A binder at this site on the DUF7683 domain-containing protein, from the Rhizobium/Agrobacterium group, faced a chemically mixed surface. Aromatic and aliphatic side chains lay among charges of both signs and polar loops, so covering the greasy parts also meant finding partners for groups that would otherwise bond to water.

Target sequence: MQKVERYIASFEKTGSRLLIKKVRIPGDDLEYLKTIFAVKDDDPCMYDYYDLTEDLAEKLIERYGFEFSFSEFDYALGAEAV

Starting antibody Fv: VH: QVQLQQPGTDLVKPGASVKLSCKASGYTFTFNYMHWVKQRPGQGLEWIGNINLRDGSTNQNEKFKNKATLTVDKSSSTAYMHLSSLTSEDSAVYYCAIGDFSGIYWGQGTTLTVSS VL: DIVMTQSQKFMSTSVGDRVSVTCKASQNIKNKLAWYQQKPGQSPKALIYSASNRASGVPDRFTGSGSGTDFTLTISDVQSEDLTEYFCEQGYSDPLTFGGGTKLEIK

Computed backbone of the complex, before any changes:
């Protein structure tokens, strides 16, 4: 398994749709993330991007204390190699 | 850092169609949208639309809805713009671009010439 | 559509000078303004995004300011390679729109 850092990326919802922020998910939490996202069959280590819904965001708030504003931003779970 | 590769030129006849490509490299999963821009002397820069590289959904300038169709091939990290019913008005440089909080990155552009 | 106006199409300056390029939006676009440099035969190069944030690798002699409708790109200590064309772009709403450009020329 490749070592990665995971994060929640924030994208402007309209206009340029810039990636404006990344917030790191602390620790090696892959097994938890697999319990809440619908993992793609060809991506068992979740190296791809996964869109956040408001329902999923509620779980991430509870576990990590993140803040979300879905009126202004779209969000996705991402991974980067370390 | 993101690099966007586009073919340098393409020459086509009026009435034909063309498929322009933009291949992304040097990133591992950071993109949400890729934008397409047309540049003609005297017309300036015009935004054609964008495509979400993850799910293929698009937002397009109404001016180009019947001219341009945007698609993506995730397996090759390549976005495509299909231009139909070509006329001399379609002769231009076409750019792809993406942006994040470190900057906005542009391909080198494809110069399309529509000539009989 | 949001109209972006660069009222000066040409500006004369000298190496070592301080010059300001202006851009006006037809409506409030908050800070969703980018500045690009484009040399002949090249693609645009981003200088400033979100009105005042310098893109990676851009020299600090380039600064962006303004919000709402009035925006300025300031180039301090102008270098010979800066004598080229500059465009603004609003990234606030679709369709994204560009200013007509301002070309800096040697005095």
């Amino acid at each position: 398994m490749q070592k990665v850092e995971r994060y929640i990326a924030s994208f402007e919802k309209t206009g340029s749709r810039l990636l404006i922020k990344k917030v790191r998910i602390p620790g090696d939490d892959l097994e938890y993330l697999k319990t809440i996202f619908a993992v793609k069959d060809d991506d068992p280590c979740m190296y791809d991007y996964y869109d956040l819904t408001e329902d999923l965001a509620e779980k991430l708030i509870e576990r990590y204390g993140f803040e979300f504003s879905f009126s202004e931003f779209d969000y996705a779970l991402g991974a980067e190699a370390v | 850092q993101v690099q966007l590769q586009q073919p340098g030129t393409d020459l086509v006849k009026p009435g034909a169609s063309v498929k322009l490509s933009c291949k992304a490299s040097g990133y591992t999963f950071t993109f949400n949208y890729m934008h397409w821009v047309k540049q003609r002397p005297g017309q300036g820069l015009e935004w054609i639309g964008n495509i979400n590289l993850r799910d293929g959904s698009t937002n397009q300038n109404e001016k180009f809805k019947n001219k341009a169709t945007l698609t993506v091939d995730k397996s090759s990290s390549t976005a495509y713009m299909h231009l139909s019913s070509l006329t001399s008005e379609d002769s231009a440089v076409y750019y792809c671009a993406i942006g994040d909080f470190s900057g906005i990155y542009w391909g080198q552009g494809t110069t399309l010439t529509v000539s009989s | 559509d949001i109209v972006m106006t660069q009222s000066q199409k040409f500006m004369s300056t000298s190496v070592g000078d301080r010059v300001s390029v202006t851009c006006k939006a037809s409506q409030n676009i908050k800070n969703k303004l980018a500045w690009y440099q484009q040399k002949p035969g090249q693609s645009p190069k981003a200088l400033i995004y979100s009105a005042s944030n310098r893109a990676s690798g851009v020299p600090d002699r380039f600064t962006g300011s303004g919000s709402g409708t009035d925006f300025t790109l300031t180039i301090s200590d102008v270098q010979s390679e800066d004598l080229t064309e500059y465009f603004c772009e609003q990234g606030y709403s679709d369709p994204l729109t560009f200013g007509g450009g301002t070309k800096l020329e040697i005095k």

All structures and binding effects described here were computed, and none was measured in an experiment. Residues are numbered sequentially along each chain. Each mutant was built from, and compared with, the best design so far, called the incumbent.

The mutant with heavy-chain F29L and D100H was predicted to engage the target less strongly than the starting design did. In CDR-H1, Phe29 had rested against target Tyr47 and Tyr49, its backbone hydrogen-bonded to the latter, whereas leucine met target Ala79 instead. In CDR-H3, histidine only grazed target Leu19, where Asp100 had packed. Either loss could have been responsible.

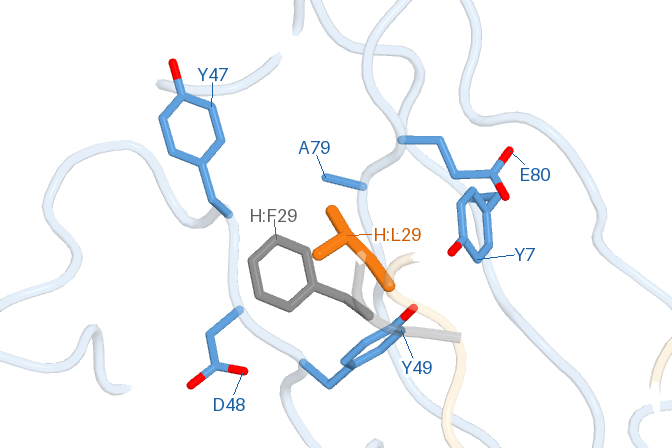
Heavy-chain F29L near target Tyr47, Tyr49 and Ala79, with the old side chain gray, the new one orange and target residues blue. Here and below, any dashes link polar atoms that lie close in one sampled model; the text goes by what most predictions agree on, which may be fewer bonds.

Where light-chain D94L was made, predicted affinity slipped. Asp94 in CDR-L3 had formed a salt bridge with target Arg17. The mutant could not be placed reliably, but leucine carries no charge, so losing that pairing was the likely cost.

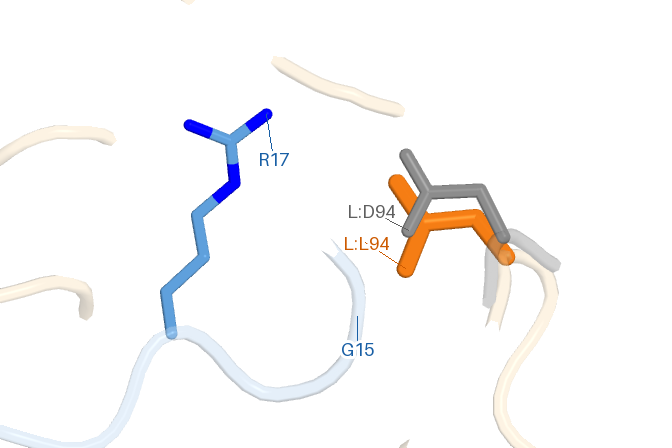
Light-chain D94L with target Gly15 and Arg17.

On this prediction, heavy-chain G99E with light-chain G91N made binding far weaker. Gly99 in CDR-H3 had lightly touched target Leu18 and Leu19, while Gly91 in CDR-L3 had shared a backbone hydrogen bond with target Ser16. No dependable structure emerged. A carboxylate beside leucines, or a new side chain where two backbones met, may have been unfavorable.

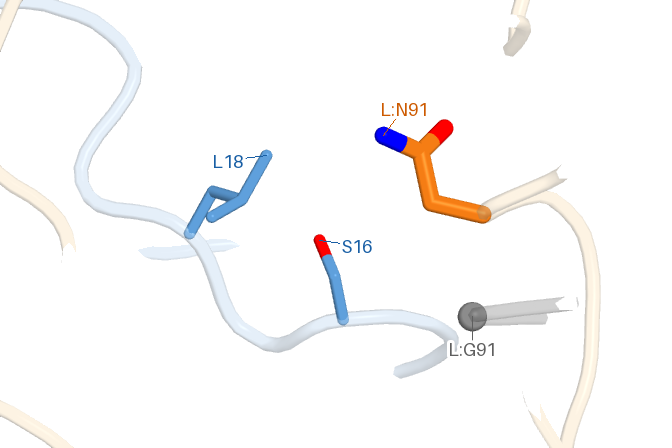
Light-chain G91N with target Ser16 and Leu18.

Set against the incumbent, the mutant with heavy-chain D100S and light-chain S93R bound more weakly in the model. Serine made only slight contact with target Leu18 and Leu19, and neighboring heavy-chain Phe101 lost its backbone hydrogen bond to Leu19. Light-chain position 93 merely brushed target Gly15 before and after, which pointed tentatively to the heavy-chain replacement.

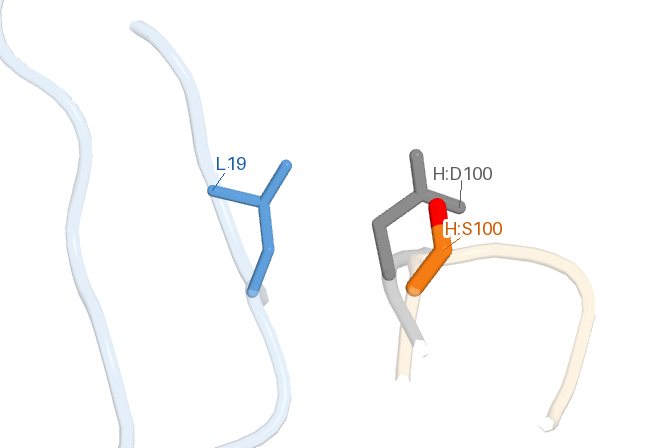
Heavy-chain D100S with target Leu19.

Per the model, heavy-chain Y33W with light-chain S93L probably did little to alter affinity. Tryptophan lay against target Arg17 as the CDR-H1 tyrosine had, suggesting that either ring offered arginine a suitable flat surface. Leu93 stayed at the fringe, by target Gly15. Neither replacement was kept.

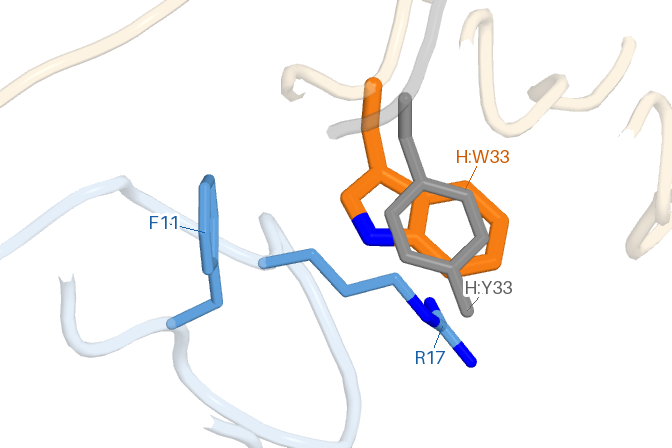
Heavy-chain Y33W with target Phe11 and Arg17.

The light-chain G91L mutant was computed to hold the target less strongly than the incumbent did. Its placement was uncertain, but this single replacement isolated the glycine. Leucine has the backbone groups needed to bond with target Ser16, so the likelier trouble was a lack of room or a change in loop shape.

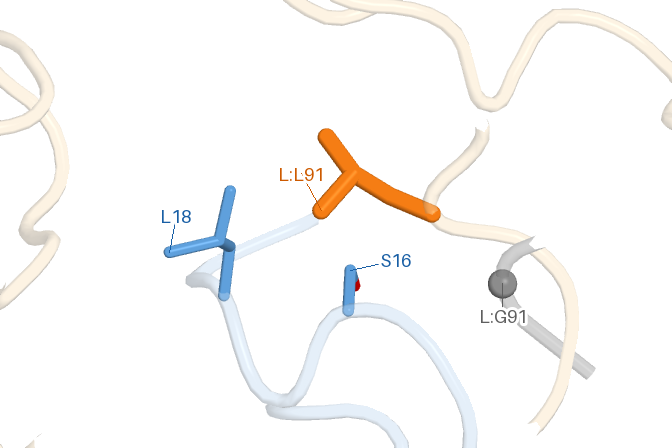
Light-chain G91L with target Ser16 and Leu18.

Where light-chain G91E and Y92G were made together, modelled affinity fell. Glutamate put a side chain at the backbone contact with target Ser16, while glycine removed a ring that had skimmed target Thr14 and Gly15. The new contacts could not be trusted, though the result fitted a preference for glycine at position 91.

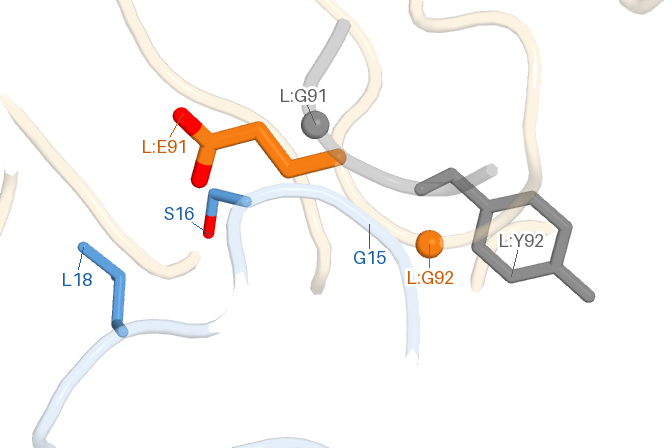
Light-chain G91E and Y92G with target Gly15, Ser16 and Leu18.

Light-chain L96P, on this prediction, weakened binding. Leu96 in CDR-L3 had covered target Gly15, whose lack of a side chain allows a close approach. Proline reaches less far and constrains the backbone; without a reliable bound structure, either explanation remained possible.

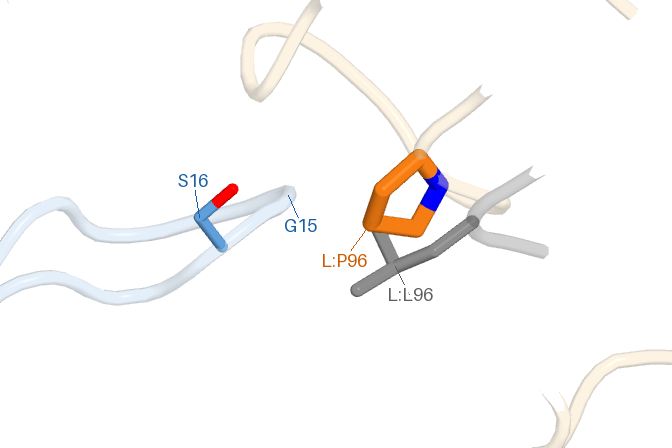
Light-chain L96P with target Gly15 and Ser16.

The mutant with heavy-chain N32D and Y33R, compared with the incumbent, was the weaker predicted binder. In CDR-H1, Asn32 had packed against target Phe11, and Tyr33 against target Arg17. The new arrangement was unresolved, but an acid beside a phenyl ring and an arginine facing another arginine were both plausible penalties.

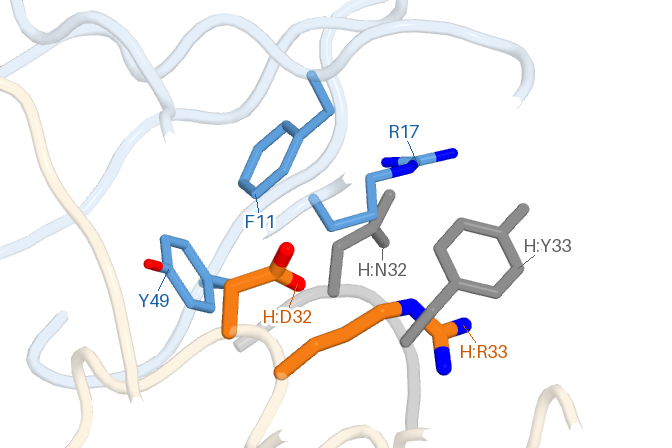
Heavy-chain N32D and Y33R with target Phe11, Arg17 and Tyr49.

According to the model, heavy-chain N59H with light-chain S93L probably left affinity about where it was. Histidine in CDR-H2 took over asparagine's contact with target Arg17, and Leu93 only grazed target Thr14 and Gly15. The backbone of light-chain Tyr92 gained a hydrogen bond to Thr14 without evident benefit, and the incumbent stayed.

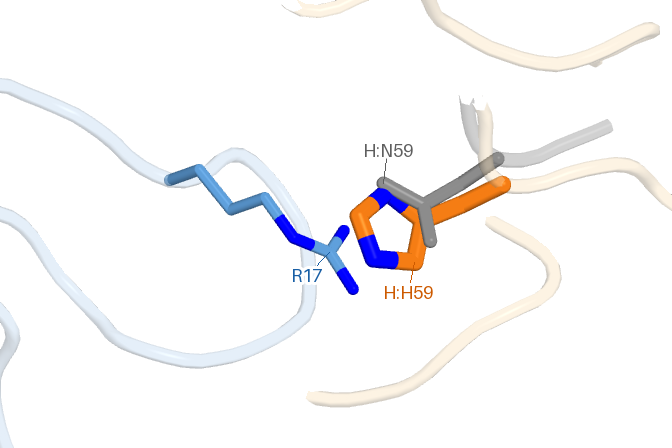
Heavy-chain N59H with target Arg17.

The mutant carrying heavy-chain T30N and G99Y was expected to engage the target about as strongly as the incumbent did. Asn30 exchanged threonine's scattered light contacts for a hydrogen bond to target Asp48. Tyr99 settled against target Ser16 and Leu18 and bonded backbone to backbone with Leu19. A large residue evidently fitted there, but the added contacts brought no net gain, and the pair was dropped.

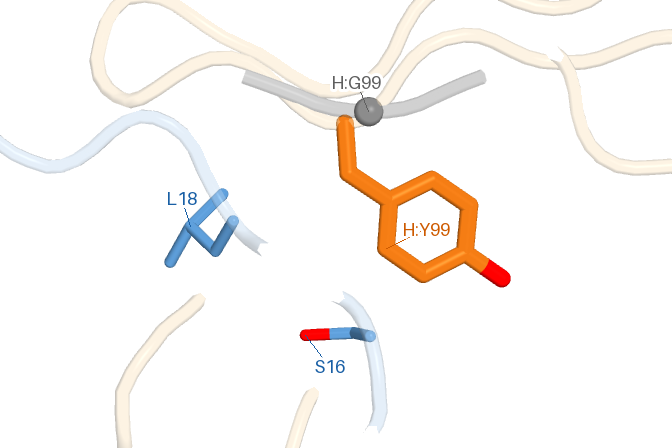
Heavy-chain G99Y with target Ser16 and Leu18.

Where heavy-chain T28M and light-chain D94Y were made, predicted affinity dropped steeply. Thr28 in CDR-H1 had no consistent target partner, whereas Asp94 had paired with target Arg17. Removing that charge again looked costly, although with the complex poorly defined, harm from the methionine could not be excluded.

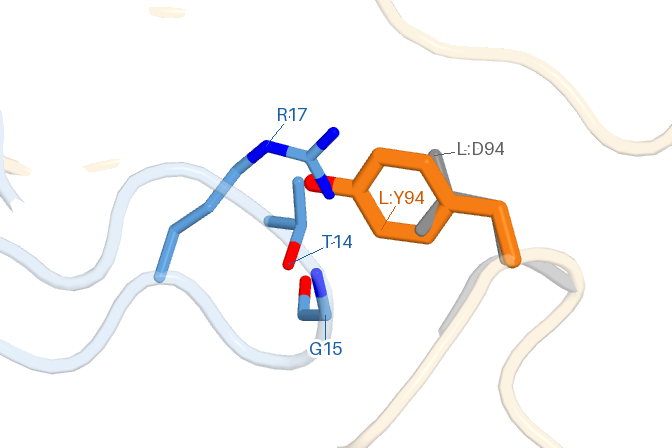
Light-chain D94Y, overlaid on the earlier design's pose, with target Thr14, Gly15 and Arg17.

On this prediction, light-chain K32F with G91L made binding much weaker. Lys32 in CDR-L1 had formed a salt bridge with target Glu12, which phenylalanine cannot do. The mutant's geometry was uncertain, but it fared worse than G91L alone, suggesting that losing the lysine added to the damage.

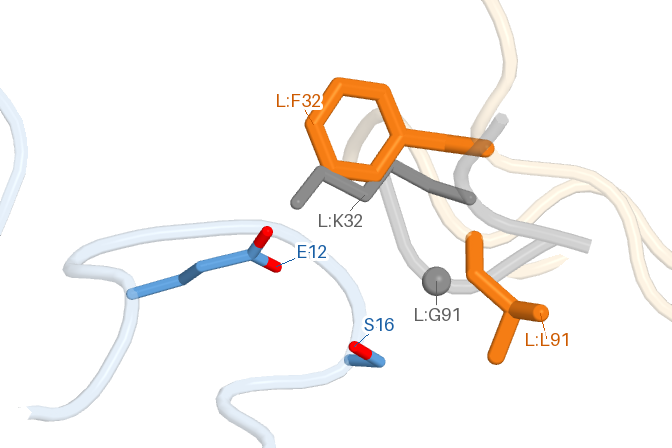
Light-chain G91L and K32F with target Glu12 and Ser16.

Set against the incumbent, the heavy-chain I104L mutant bound tighter in the model and took its place. Isoleucine in CDR-H3 had just reached target Leu18, and leucine lightly touched Ser16 as well. Elsewhere, light-chain Glu89 gained a hydrogen bond to target Ser16, and the light-chain Tyr92 backbone gained one to target Thr14. Target Leu19 lost its packing with heavy-chain Asp100 and its backbone bond with Phe101, so neither seemed indispensable. Moving the side-chain branch may have helped indirectly, by reseating the target loop against the light chain.

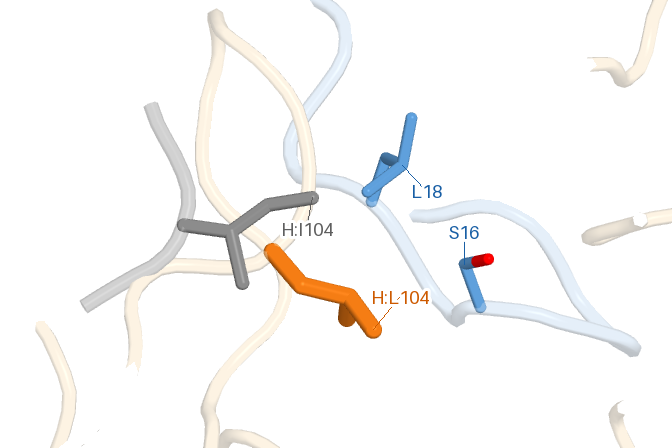
Heavy-chain I104L with target Ser16 and Leu18.

Per the model, adding heavy-chain F31R and N52R probably boosted affinity, and both were carried forward. Phe31 in CDR-H1 had packed against target Phe11, Tyr49 and Ala76. Arginine, whose long stem can also cover nonpolar surface, lay against Phe11, Leu19 and Tyr49, though close to the like charge of target Lys22. In CDR-H2, Asn52 had lacked a stable partner, while Arg52 reached target Asp51 to form a salt bridge. That bridge was an attractive explanation, but the replacements were not separated here.

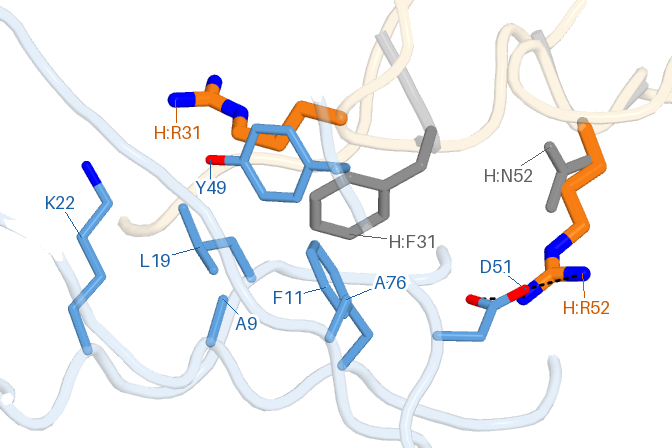
Heavy-chain F31R and N52R with target Phe11, Leu19, Lys22, Tyr49 and Asp51.

The mutant adding heavy-chain L53P and S102D was predicted to engage the target more strongly than the incumbent did, and succeeded it. Neither position, in CDR-H2 and CDR-H3 respectively, made lasting target contact before or after. However, heavy-chain Thr28 gained hydrogen bonds to target Glu80 and the backbone of Ala79. Heavy-chain Thr30 gave up its bond to target Asp48, and heavy-chain Asn32 released target Phe11 and the Arg17 backbone. Direct contacts did not explain the gain; altered loop shapes may have repositioned CDR-H1.

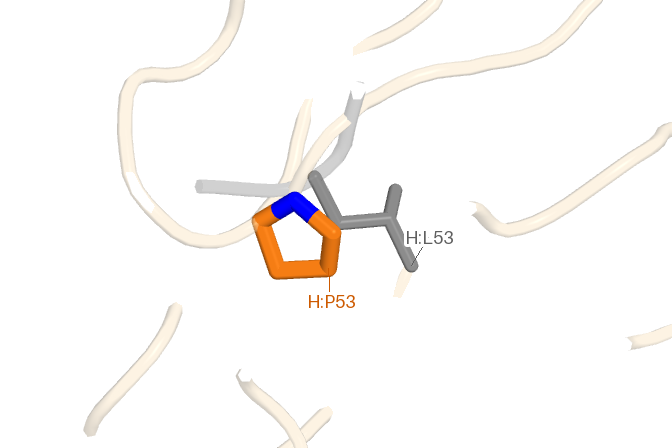
Heavy-chain L53P, with no target residue near enough to be drawn.

Where heavy-chain R31F and L104I were made, restoring the starting residues, computed affinity fell sharply. Phenylalanine kept the packing against target Phe11, Leu19 and Tyr49 but lacked the salt bridge that Arg31 by then made with target Glu80. Ile104 lost leucine's faint contacts with target Ser16 and Leu18. Heavy-chain Thr28 also lost its hydrogen bonds, while Thr30 and Asn32 recovered their earlier contacts. This supported keeping Arg31 and Leu104, without showing how much each contributed.

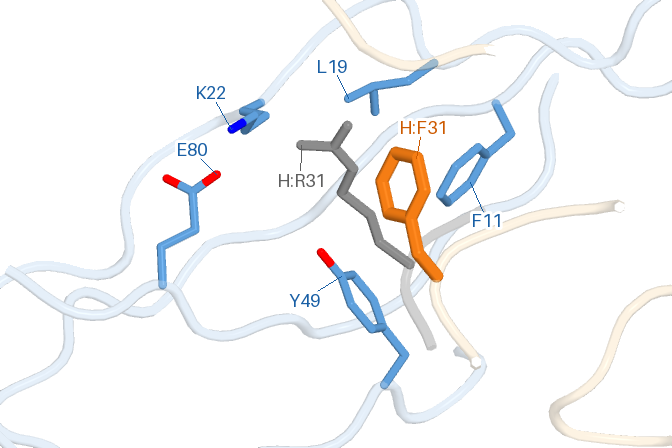
Heavy-chain R31F with target Phe11, Leu19, Lys22, Tyr49 and Glu80.

The best design overall carried heavy-chain F31R, N52R, L53P, S102D and I104L with an unchanged light chain. It was predicted to bind far better than the starting design, through a confidently modelled interface.

Final sequence: VH: QVQLQQPGTDLVKPGASVKLSCKASGYTFTRNYMHWVKQRPGQGLEWIGNIRPRDGSTNQNEKFKNKATLTVDKSSSTAYMHLSSLTSEDSAVYYCAIGDFDGLYWGQGTTLTVSS VL: DIVMTQSQKFMSTSVGDRVSVTCKASQNIKNKLAWYQQKPGQSPKALIYSASNRASGVPDRFTGSGSGTDFTLTISDVQSEDLTEYFCEQGYSDPLTFGGGTKLEIK

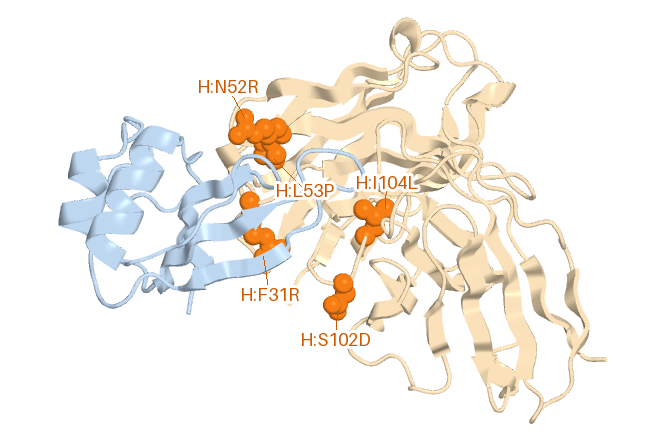
The whole final complex, with the target pale blue, the binder pale orange and side chains that differ from the start as orange spheres.

The predictions favored a binder that fitted closely around the target loop from Glu12 to Arg17. On the light chain, that meant a positive Lys32 for Glu12, an acidic Asp94 for Arg17, a nonpolar Leu96 over Gly15, and glycine at position 91 beside Ser16. Light-chain Glu89 and heavy-chain His35 also hydrogen-bonded to that serine. On the heavy chain, leucine was preferred to isoleucine at position 104, and either tyrosine or tryptophan served at 33.

Beyond that loop, the favored design placed heavy-chain Arg31 across target Phe11, Leu19 and Tyr49, paired it and Thr28 with target Glu80, and directed Arg52 and Arg54 at target Asp51. Heavy-chain Pro53 and Asp102, tried only together, appeared to help indirectly. The predictions argued against removing the light-chain salt bridges, adding a side chain at light-chain 91, putting proline at light-chain 96, or introducing heavy-chain Asp32 and Arg33 together.